# Side-chain swaps in a minibinder against a spore coat protein

The target, from a Jeotgalibacillus spore coat protein: MPQNQTLSTKDALYIEDMLAWNLLAAKKTHHAASACQLPALKAQLEACCQMHSQHYRQLSQFLSGTAQSSTTVQ

The starting minibinder, 73 residues long: SKEELAKQVQLAKETIDEVKKGDKDLTELLKEDMNEPGDSKEKKAAIELMKAILKELAKQTKKAADEDKKEEN

Predicted structure:
């Protein structure tokens, strides 16, 4: 597993926990939304899925981006 | 149909509650560490990102709970 050498082990574990939770939440809400035919509940589940999916992507991009934190002038 | 609808509602409610609890637990777990000073630029950036995400999770959890108080049942 790629370790961000500029983050403490504790911070890296926190980000990984956030990744895992947001992915799981997105998957669970997606599944429930797919099974749900009630429009209000389905919309609520889809919004939750979208939010957690977006957070997952933000966290993933952060980990990739911090490996290249020297994006200053070149 | 009636049984299927009840299952759909139960799954939706259970999923919402589970996600709400997990969002809250994650927010509370990390809240104390988010107030610790970060010494490195990367740690400060990580803290800011985590804080922004946790803030959105807390807002969404409260909004979902308020909507659940409606008489959709």

The binder lays two helices across a largely helical site. Its first helix runs from the target's Leu38 and Leu41, past Ala32 and Trp21, to Tyr14. Its second returns along the target's Phe62, Leu59, His55 and Met51, and target Met18 lies between the two. All structures and binding effects here are computed, and none has been tested experimentally.

Each candidate makes one swap in the parent, meaning the best design so far.

## Around target Tyr14, Met18 and Trp21

Binder Leu54, on the second helix, rests against target Met18. Would the L54D candidate be predicted to bind less well than the parent?

Result: Yes, far less well. No reliable bound arrangement emerges, so there are no new contacts to interpret. A likely cause is the cost of pulling a charged aspartate out of water and setting it against methionine. Leucine stays.

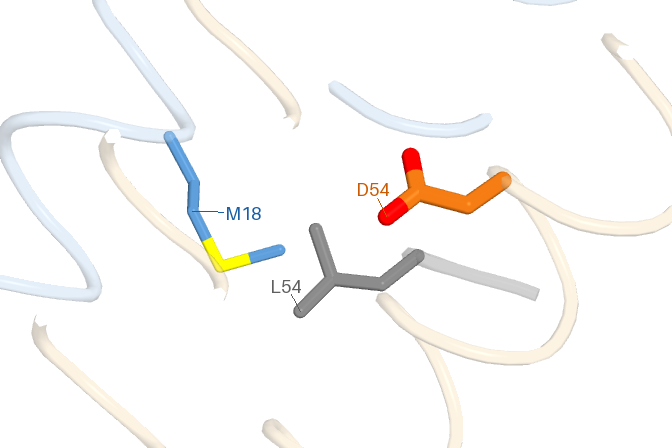
L54D laid onto the parent's pose, with the old side chain in gray, the new one in orange and target Met18 in blue. Throughout, dashed lines are the polar contacts of just the one model drawn; the description keeps to bonds found in a majority of the models.

On the first helix, binder Asp33 forms a salt bridge with target Lys10 and a hydrogen bond with Tyr14. Is D33F likely to harm binding?

Result: No, it is likely beneficial, and this candidate becomes the parent. The ring lies against target Asp11, Tyr14, Ile15 and Met18, while binder Glu32 and Glu36 also reach that tyrosine. Covering this partly greasy patch seems worth more than the polar links given up.

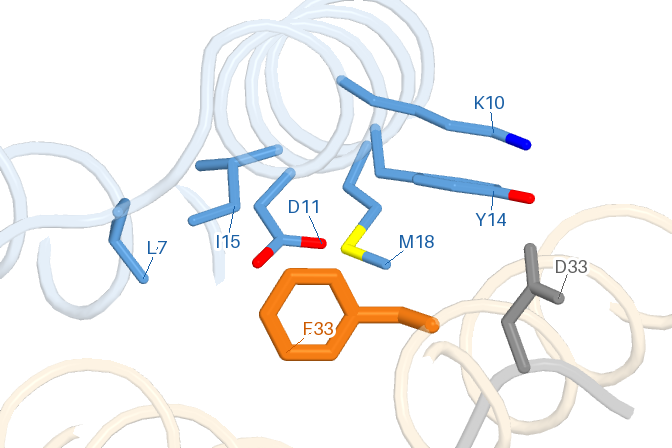
D33F among target Leu7, Lys10, Asp11, Tyr14, Ile15 and Met18.

Binder Leu26, in the same helix, touches target Met18 and Trp21. After L26N, does the binder hold the target more or less avidly?

Result: Apparently neither; predicted binding looks unchanged, and the parent stays. Asparagine meets the same two residues, suggesting that this spot does not need a fully hydrophobic side chain.

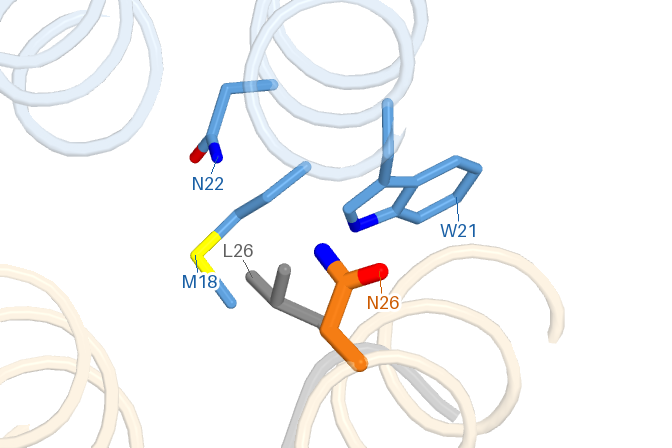
L26N beside target Met18, Trp21 and Asn22.

A turn away, binder Gly22 only grazes target Trp21. True or false: G22M would outperform the parent in modelled binding.

Result: False, it would underperform. Methionine reaches target Trp21, Leu24 and Ala25, but binder Val19 loses its contact with the tryptophan and binder Asp23 its hydrogen bond to it. The added bulk may disturb the neighbors' fit.

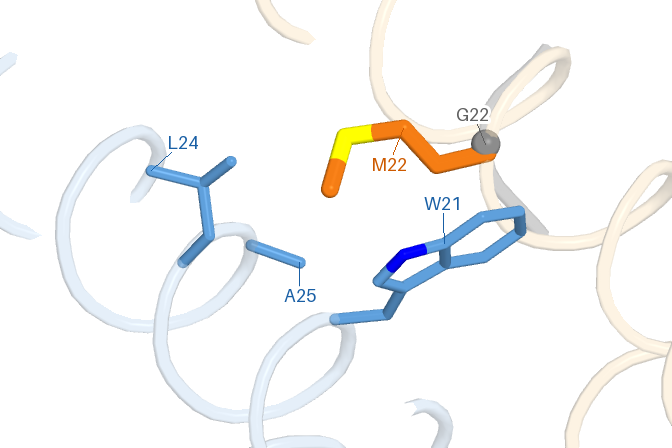
G22M with target Trp21, Leu24 and Ala25.

Binder Glu32, late in the first helix, leans on target Tyr14. Does E32Q represent an improvement in predicted binding?

Result: No; it is neither better nor worse, and is not kept. The similarly shaped glutamine preserves the contact, so the negative charge appears to matter little.

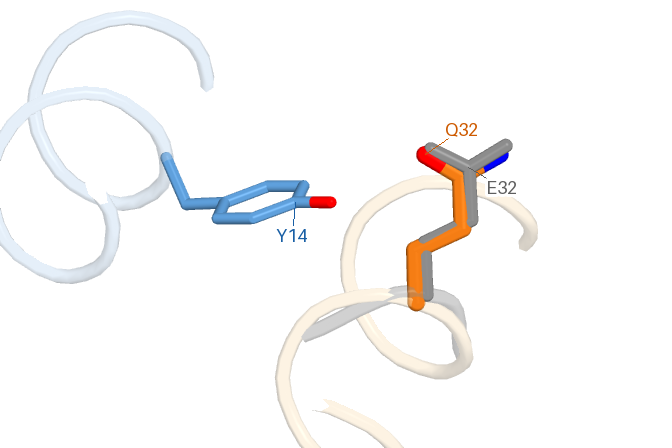
E32Q next to target Tyr14.

Binder Phe33 covers target Asp11, Tyr14, Ile15 and Met18. Would the F33N candidate be expected to bind less well than the parent?

Result: Yes, less well. Asparagine touches only target Tyr14, with a hydrogen bond, and binder Glu32 and Glu36 let go of that ring. Like the original aspartate, it probably leaves too much of the patch uncovered.

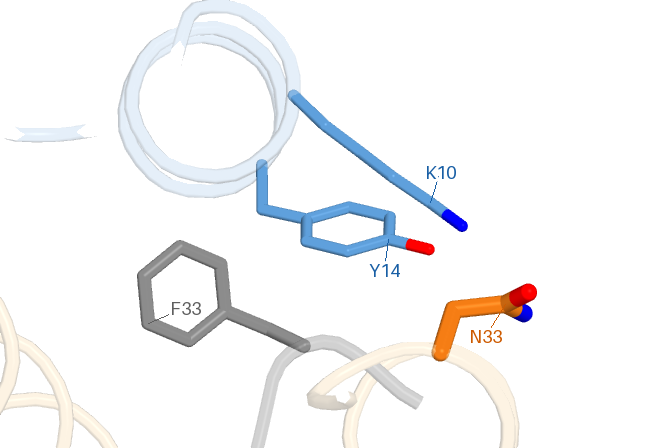
F33N with target Lys10 and Tyr14, the parent laid onto the new pose.

## The second helix and the loop before it

Binder Ile53 sits against target His55 and Leu59. Is I53Y likely to be harmful to binding?

Result: Yes, likely harmful. Tyrosine keeps the histidine contact, but both it and binder Leu49 lose target Leu59. The long, flat side chain seems to fit this space less snugly than isoleucine, which stays.

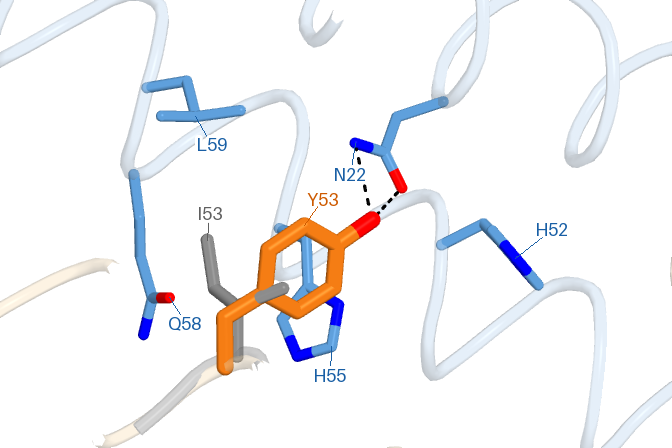
I53Y among target Asn22, His52, His55, Gln58 and Leu59.

One turn earlier, binder Leu49 nestles among target Gln58, Leu59 and Phe62. After L49Y, is the binder predicted to bind more or less avidly?

Result: Much less avidly, it seems. Of those partners, tyrosine retains only Phe62, which in turn loses touch with binder Ala45. The ring may be too large for a recess that suits leucine.

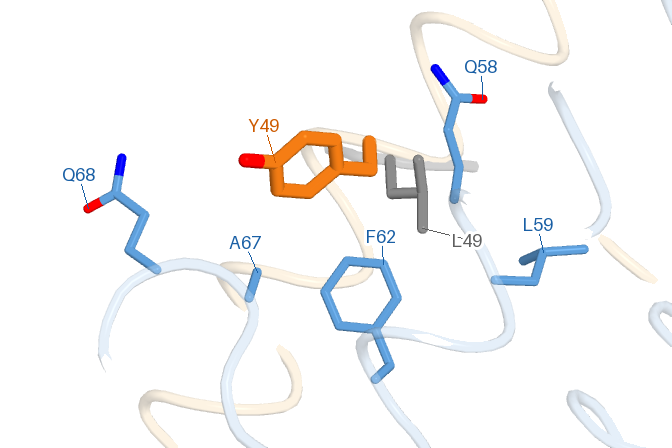
L49Y with target Gln58, Leu59, Phe62, Ala67 and Gln68.

In the connecting loop, binder Ser40 contacts target Asn4. True or false: S40K would beat the parent in computed binding.

Result: False, the two would tie, so serine stays. Lysine merely brushes target Thr6. This edge of the interface, near the start of the target chain, probably contributes little.

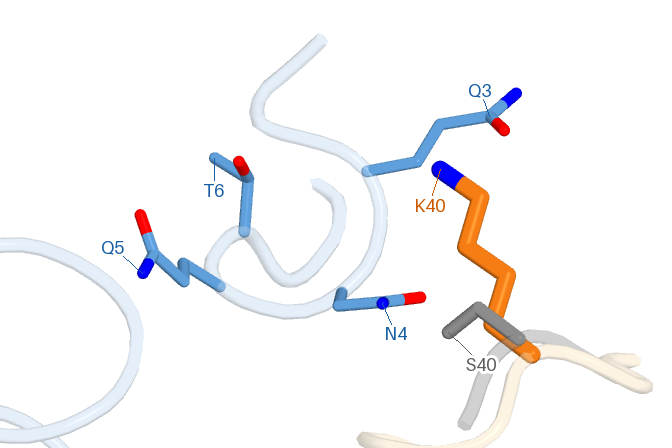
S40K near target Gln3, Asn4, Gln5 and Thr6.

## The first helix, from target Ala32 to Met18

Binder Thr15 is surrounded by target Lys28, Thr29, Ala32 and Leu45. Does T15I improve predicted binding?

Result: No, it is a large regression. The complex cannot be modelled with confidence, so contacts offer no explanation. Isoleucine replaces threonine's hydroxyl with a bigger, nonpolar ethyl group, and there may be no room for it.

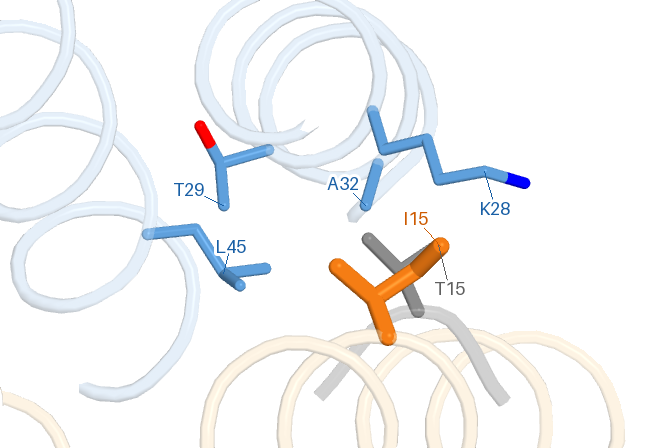
T15I among target Lys28, Thr29, Ala32 and Leu45.

Binder Leu26 still lies on target Met18 and Trp21. Would the L26K candidate bind less well than the parent?

Result: No, it is predicted to bind about as well, and leucine stays. Lysine keeps both contacts and adds a salt bridge to target Asp17. Its carbon chain plausibly stands in for leucine, while an ion pair competing with water often brings little net gain.

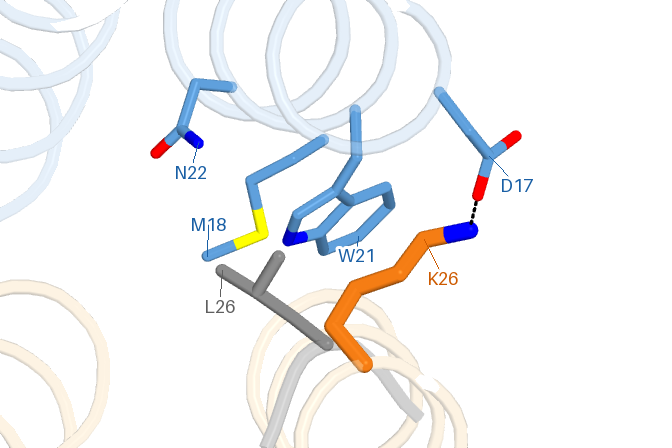
L26K with target Asp17, Met18, Trp21 and Asn22.

Earlier in the helix, binder Leu11 meets target Ala32. Is L11F likely to hurt binding?

Result: Yes, it likely does. Phenylalanine adds target His31, but binder Val19 loses target Cys48, and binder Phe33 loses target Ile15 and Met18. The ring may shift how the helix sits, though these distant changes are weak evidence of a cause.

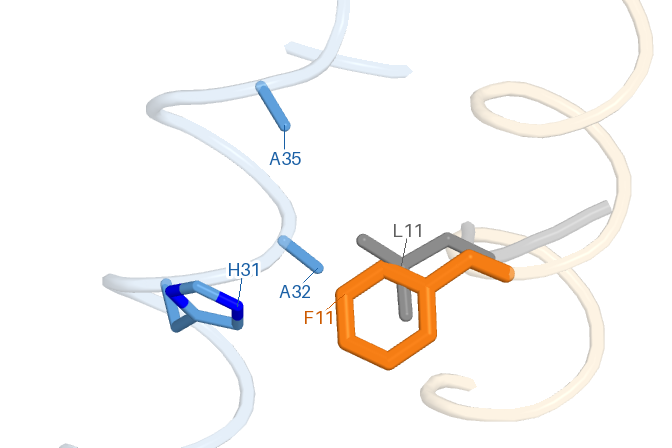
L11F beside target His31, Ala32 and Ala35.

L26F puts a ring where binder Leu26 spans target Met18 and Trp21. After this swap, is modelled binding more or less avid?

Result: Far less avid, it seems. Phenylalanine touches only the methionine, and binder Asp23 loses its hydrogen bond to target His52. Since asparagine and lysine are both tolerated here, rigid bulk is the likely problem.

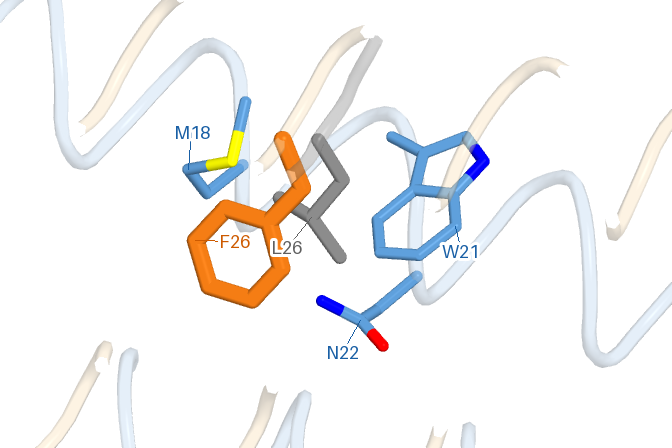
L26F with target Met18, Trp21 and Asn22.

## Facing target Met51, Tyr14 and Trp21

In the parent, Leu57 on the binder's second helix makes only glancing contact with target Met51. True or false: L57T would outperform the parent in predicted binding.

Result: True, and it joins D33F in the new parent. Threonine settles against that methionine, binder Gln60 hydrogen-bonds to the backbone of target Ala47, and binder Ala46 and Leu54 meet target Ile15 and Met18, respectively. A smaller side chain may let the second helix seat better, although the first gives up some contacts, including binder Phe33's with target Met18.

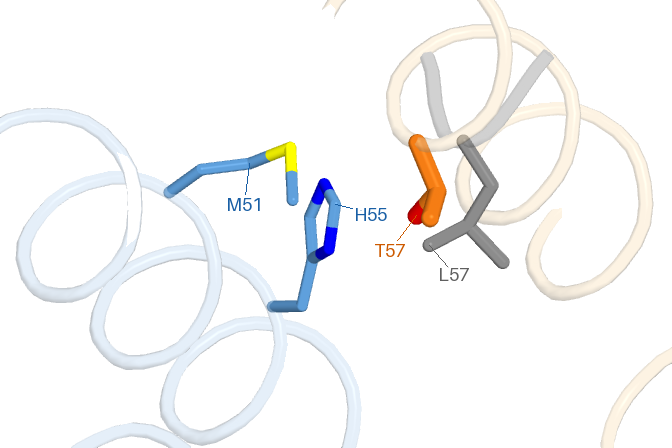
L57T beside target Met51 and His55.

Binder Phe33 now touches target Asp11, Tyr14 and Ile15. Does F33H represent an improvement in expected binding?

Result: No, a regression. Histidine stays on target Tyr14 and hydrogen-bonds to Asp11, but misses Ile15. Aspartate, asparagine and histidine all trail phenylalanine, which suggests that a large nonpolar surface matters more here than hydrogen bonding.

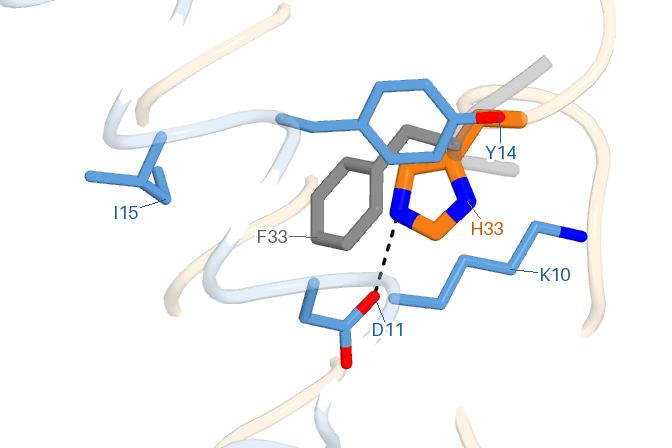
F33H with target Lys10, Asp11, Tyr14 and Ile15.

Binder Asp23, in the first helix, hydrogen-bonds to target Trp21 and His52. Would the D23I candidate bind less well than the parent?

Result: No, it is predicted to bind better, and it becomes the parent. Isoleucine gives up both bonds and scarcely reaches the tryptophan, so its own contacts do not explain the gain. Elsewhere, binder Leu11, Ala12 and Thr57 pick up target His31, Leu45 and Trp21, respectively, while some other contacts lapse. Removing a charge that is costly to bury may help, as may the adjusted fit.

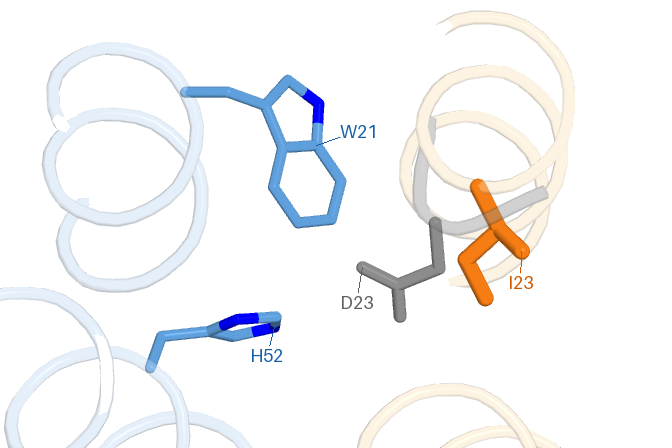
D23I near target Trp21 and His52.

Binder Glu32 still rests on target Tyr14. Is E32L likely to be harmful to binding?

Result: No, likely neutral, and the parent stays. Leucine makes the same contact as glutamate and glutamine, so this position seems fairly indifferent to polarity.

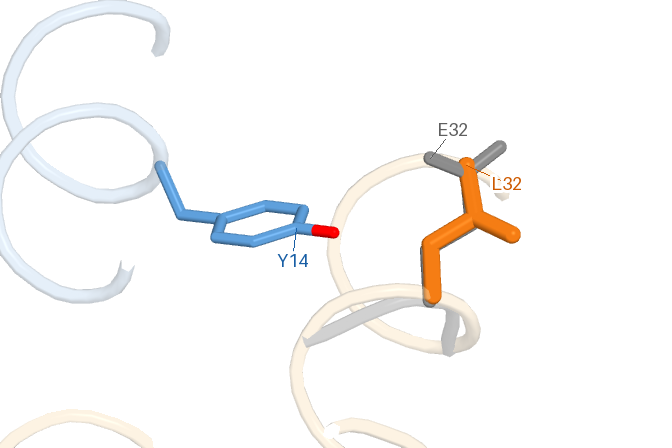
E32L next to target Tyr14.

## The binder's tail, by target Leu38 and Leu41

Near the end of the second helix, binder Glu71 touches target Leu38 and Leu41. After E71N, does the binder attach more or less avidly?

Result: Apparently neither; computed binding looks unchanged, and the swap is not kept. The shorter asparagine reaches only target Leu38, while binder Asp68 takes up target Leu41, perhaps compensating.

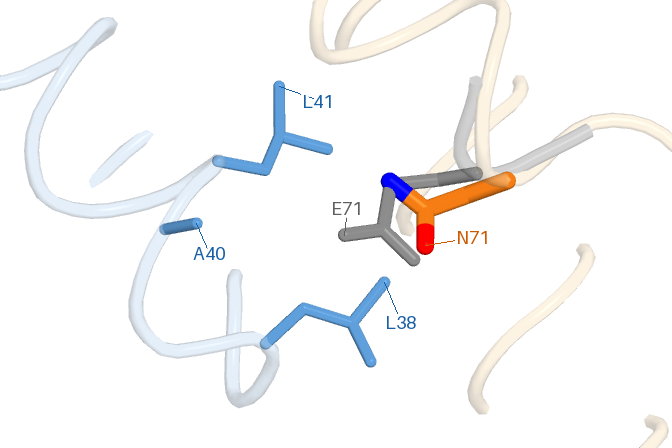
E71N with target Leu38, Ala40 and Leu41.

E71P replaces binder Glu71, on those same two target leucines, with proline. True or false: this candidate would outperform the parent in modelled binding.

Result: False, the two would tie, and glutamate stays. Proline makes no lasting target contact, and binder Asp68 again meets target Leu41. Proline usually disrupts helices, but so near the chain's end there is probably little to disturb.

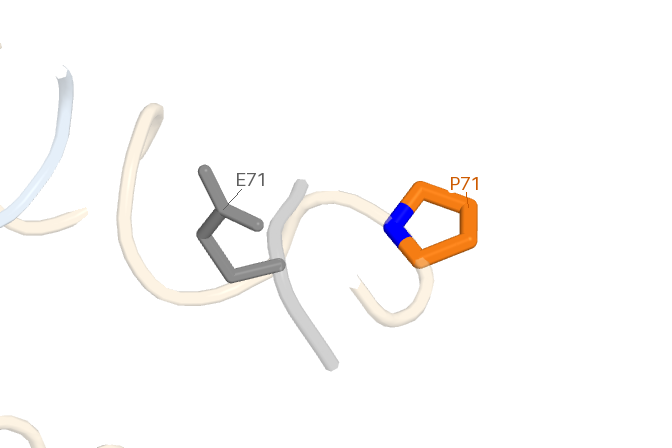
E71P with the parent laid onto the new pose and no target residue close enough to draw.

## The whole interface

The best design carries D33F, L57T and D23I, and its predicted binding ranks far above that of the starting design. Its interface is modelled with confidence.

Its sequence: SKEELAKQVQLAKETIDEVKKGIKDLTELLKEFMNEPGDSKEKKAAIELMKAILKETAKQTKKAADEDKKEEN

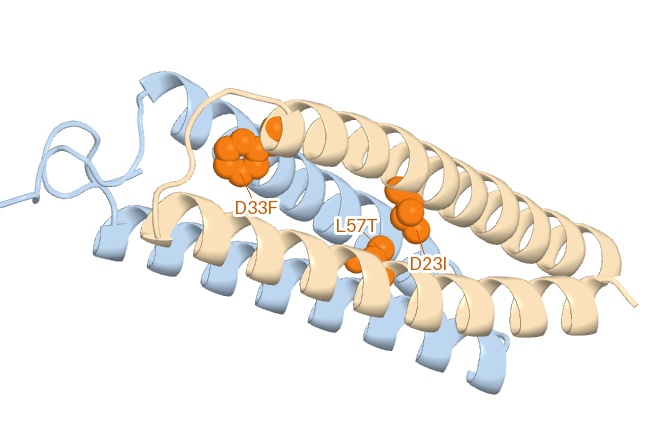
The final complex, with the target in pale blue, the binder in pale orange and the side chains from D23I, D33F and L57T as orange spheres.

The predictions favor a closely fitted, mostly nonpolar interface. On the second helix, that means keeping the aliphatic binder residues Leu49, Ile53 and Leu54 against the surface formed by target Phe62, Leu59 and Met18. Binder position 57, facing target Met51, does better with threonine than with the larger leucine.

On the first helix, they favor the compact binder Thr15 against target Thr29 and Ala32, and the nonpolar ring of binder Phe33 by target Tyr14. At binder position 23, isoleucine is preferred to aspartate despite the lost hydrogen bonds. Binder positions 32, 40 and 71 tolerate the swaps tried, and position 26 accepts leucine, asparagine or lysine.

They disfavor a negative charge at binder position 54, polar replacements at 33, isoleucine at 15, methionine in place of Gly22, and the aromatic rings tried at 11, 26, 49 and 53. Against this target, a side chain's fit appears to count for more than an added hydrogen bond or salt bridge.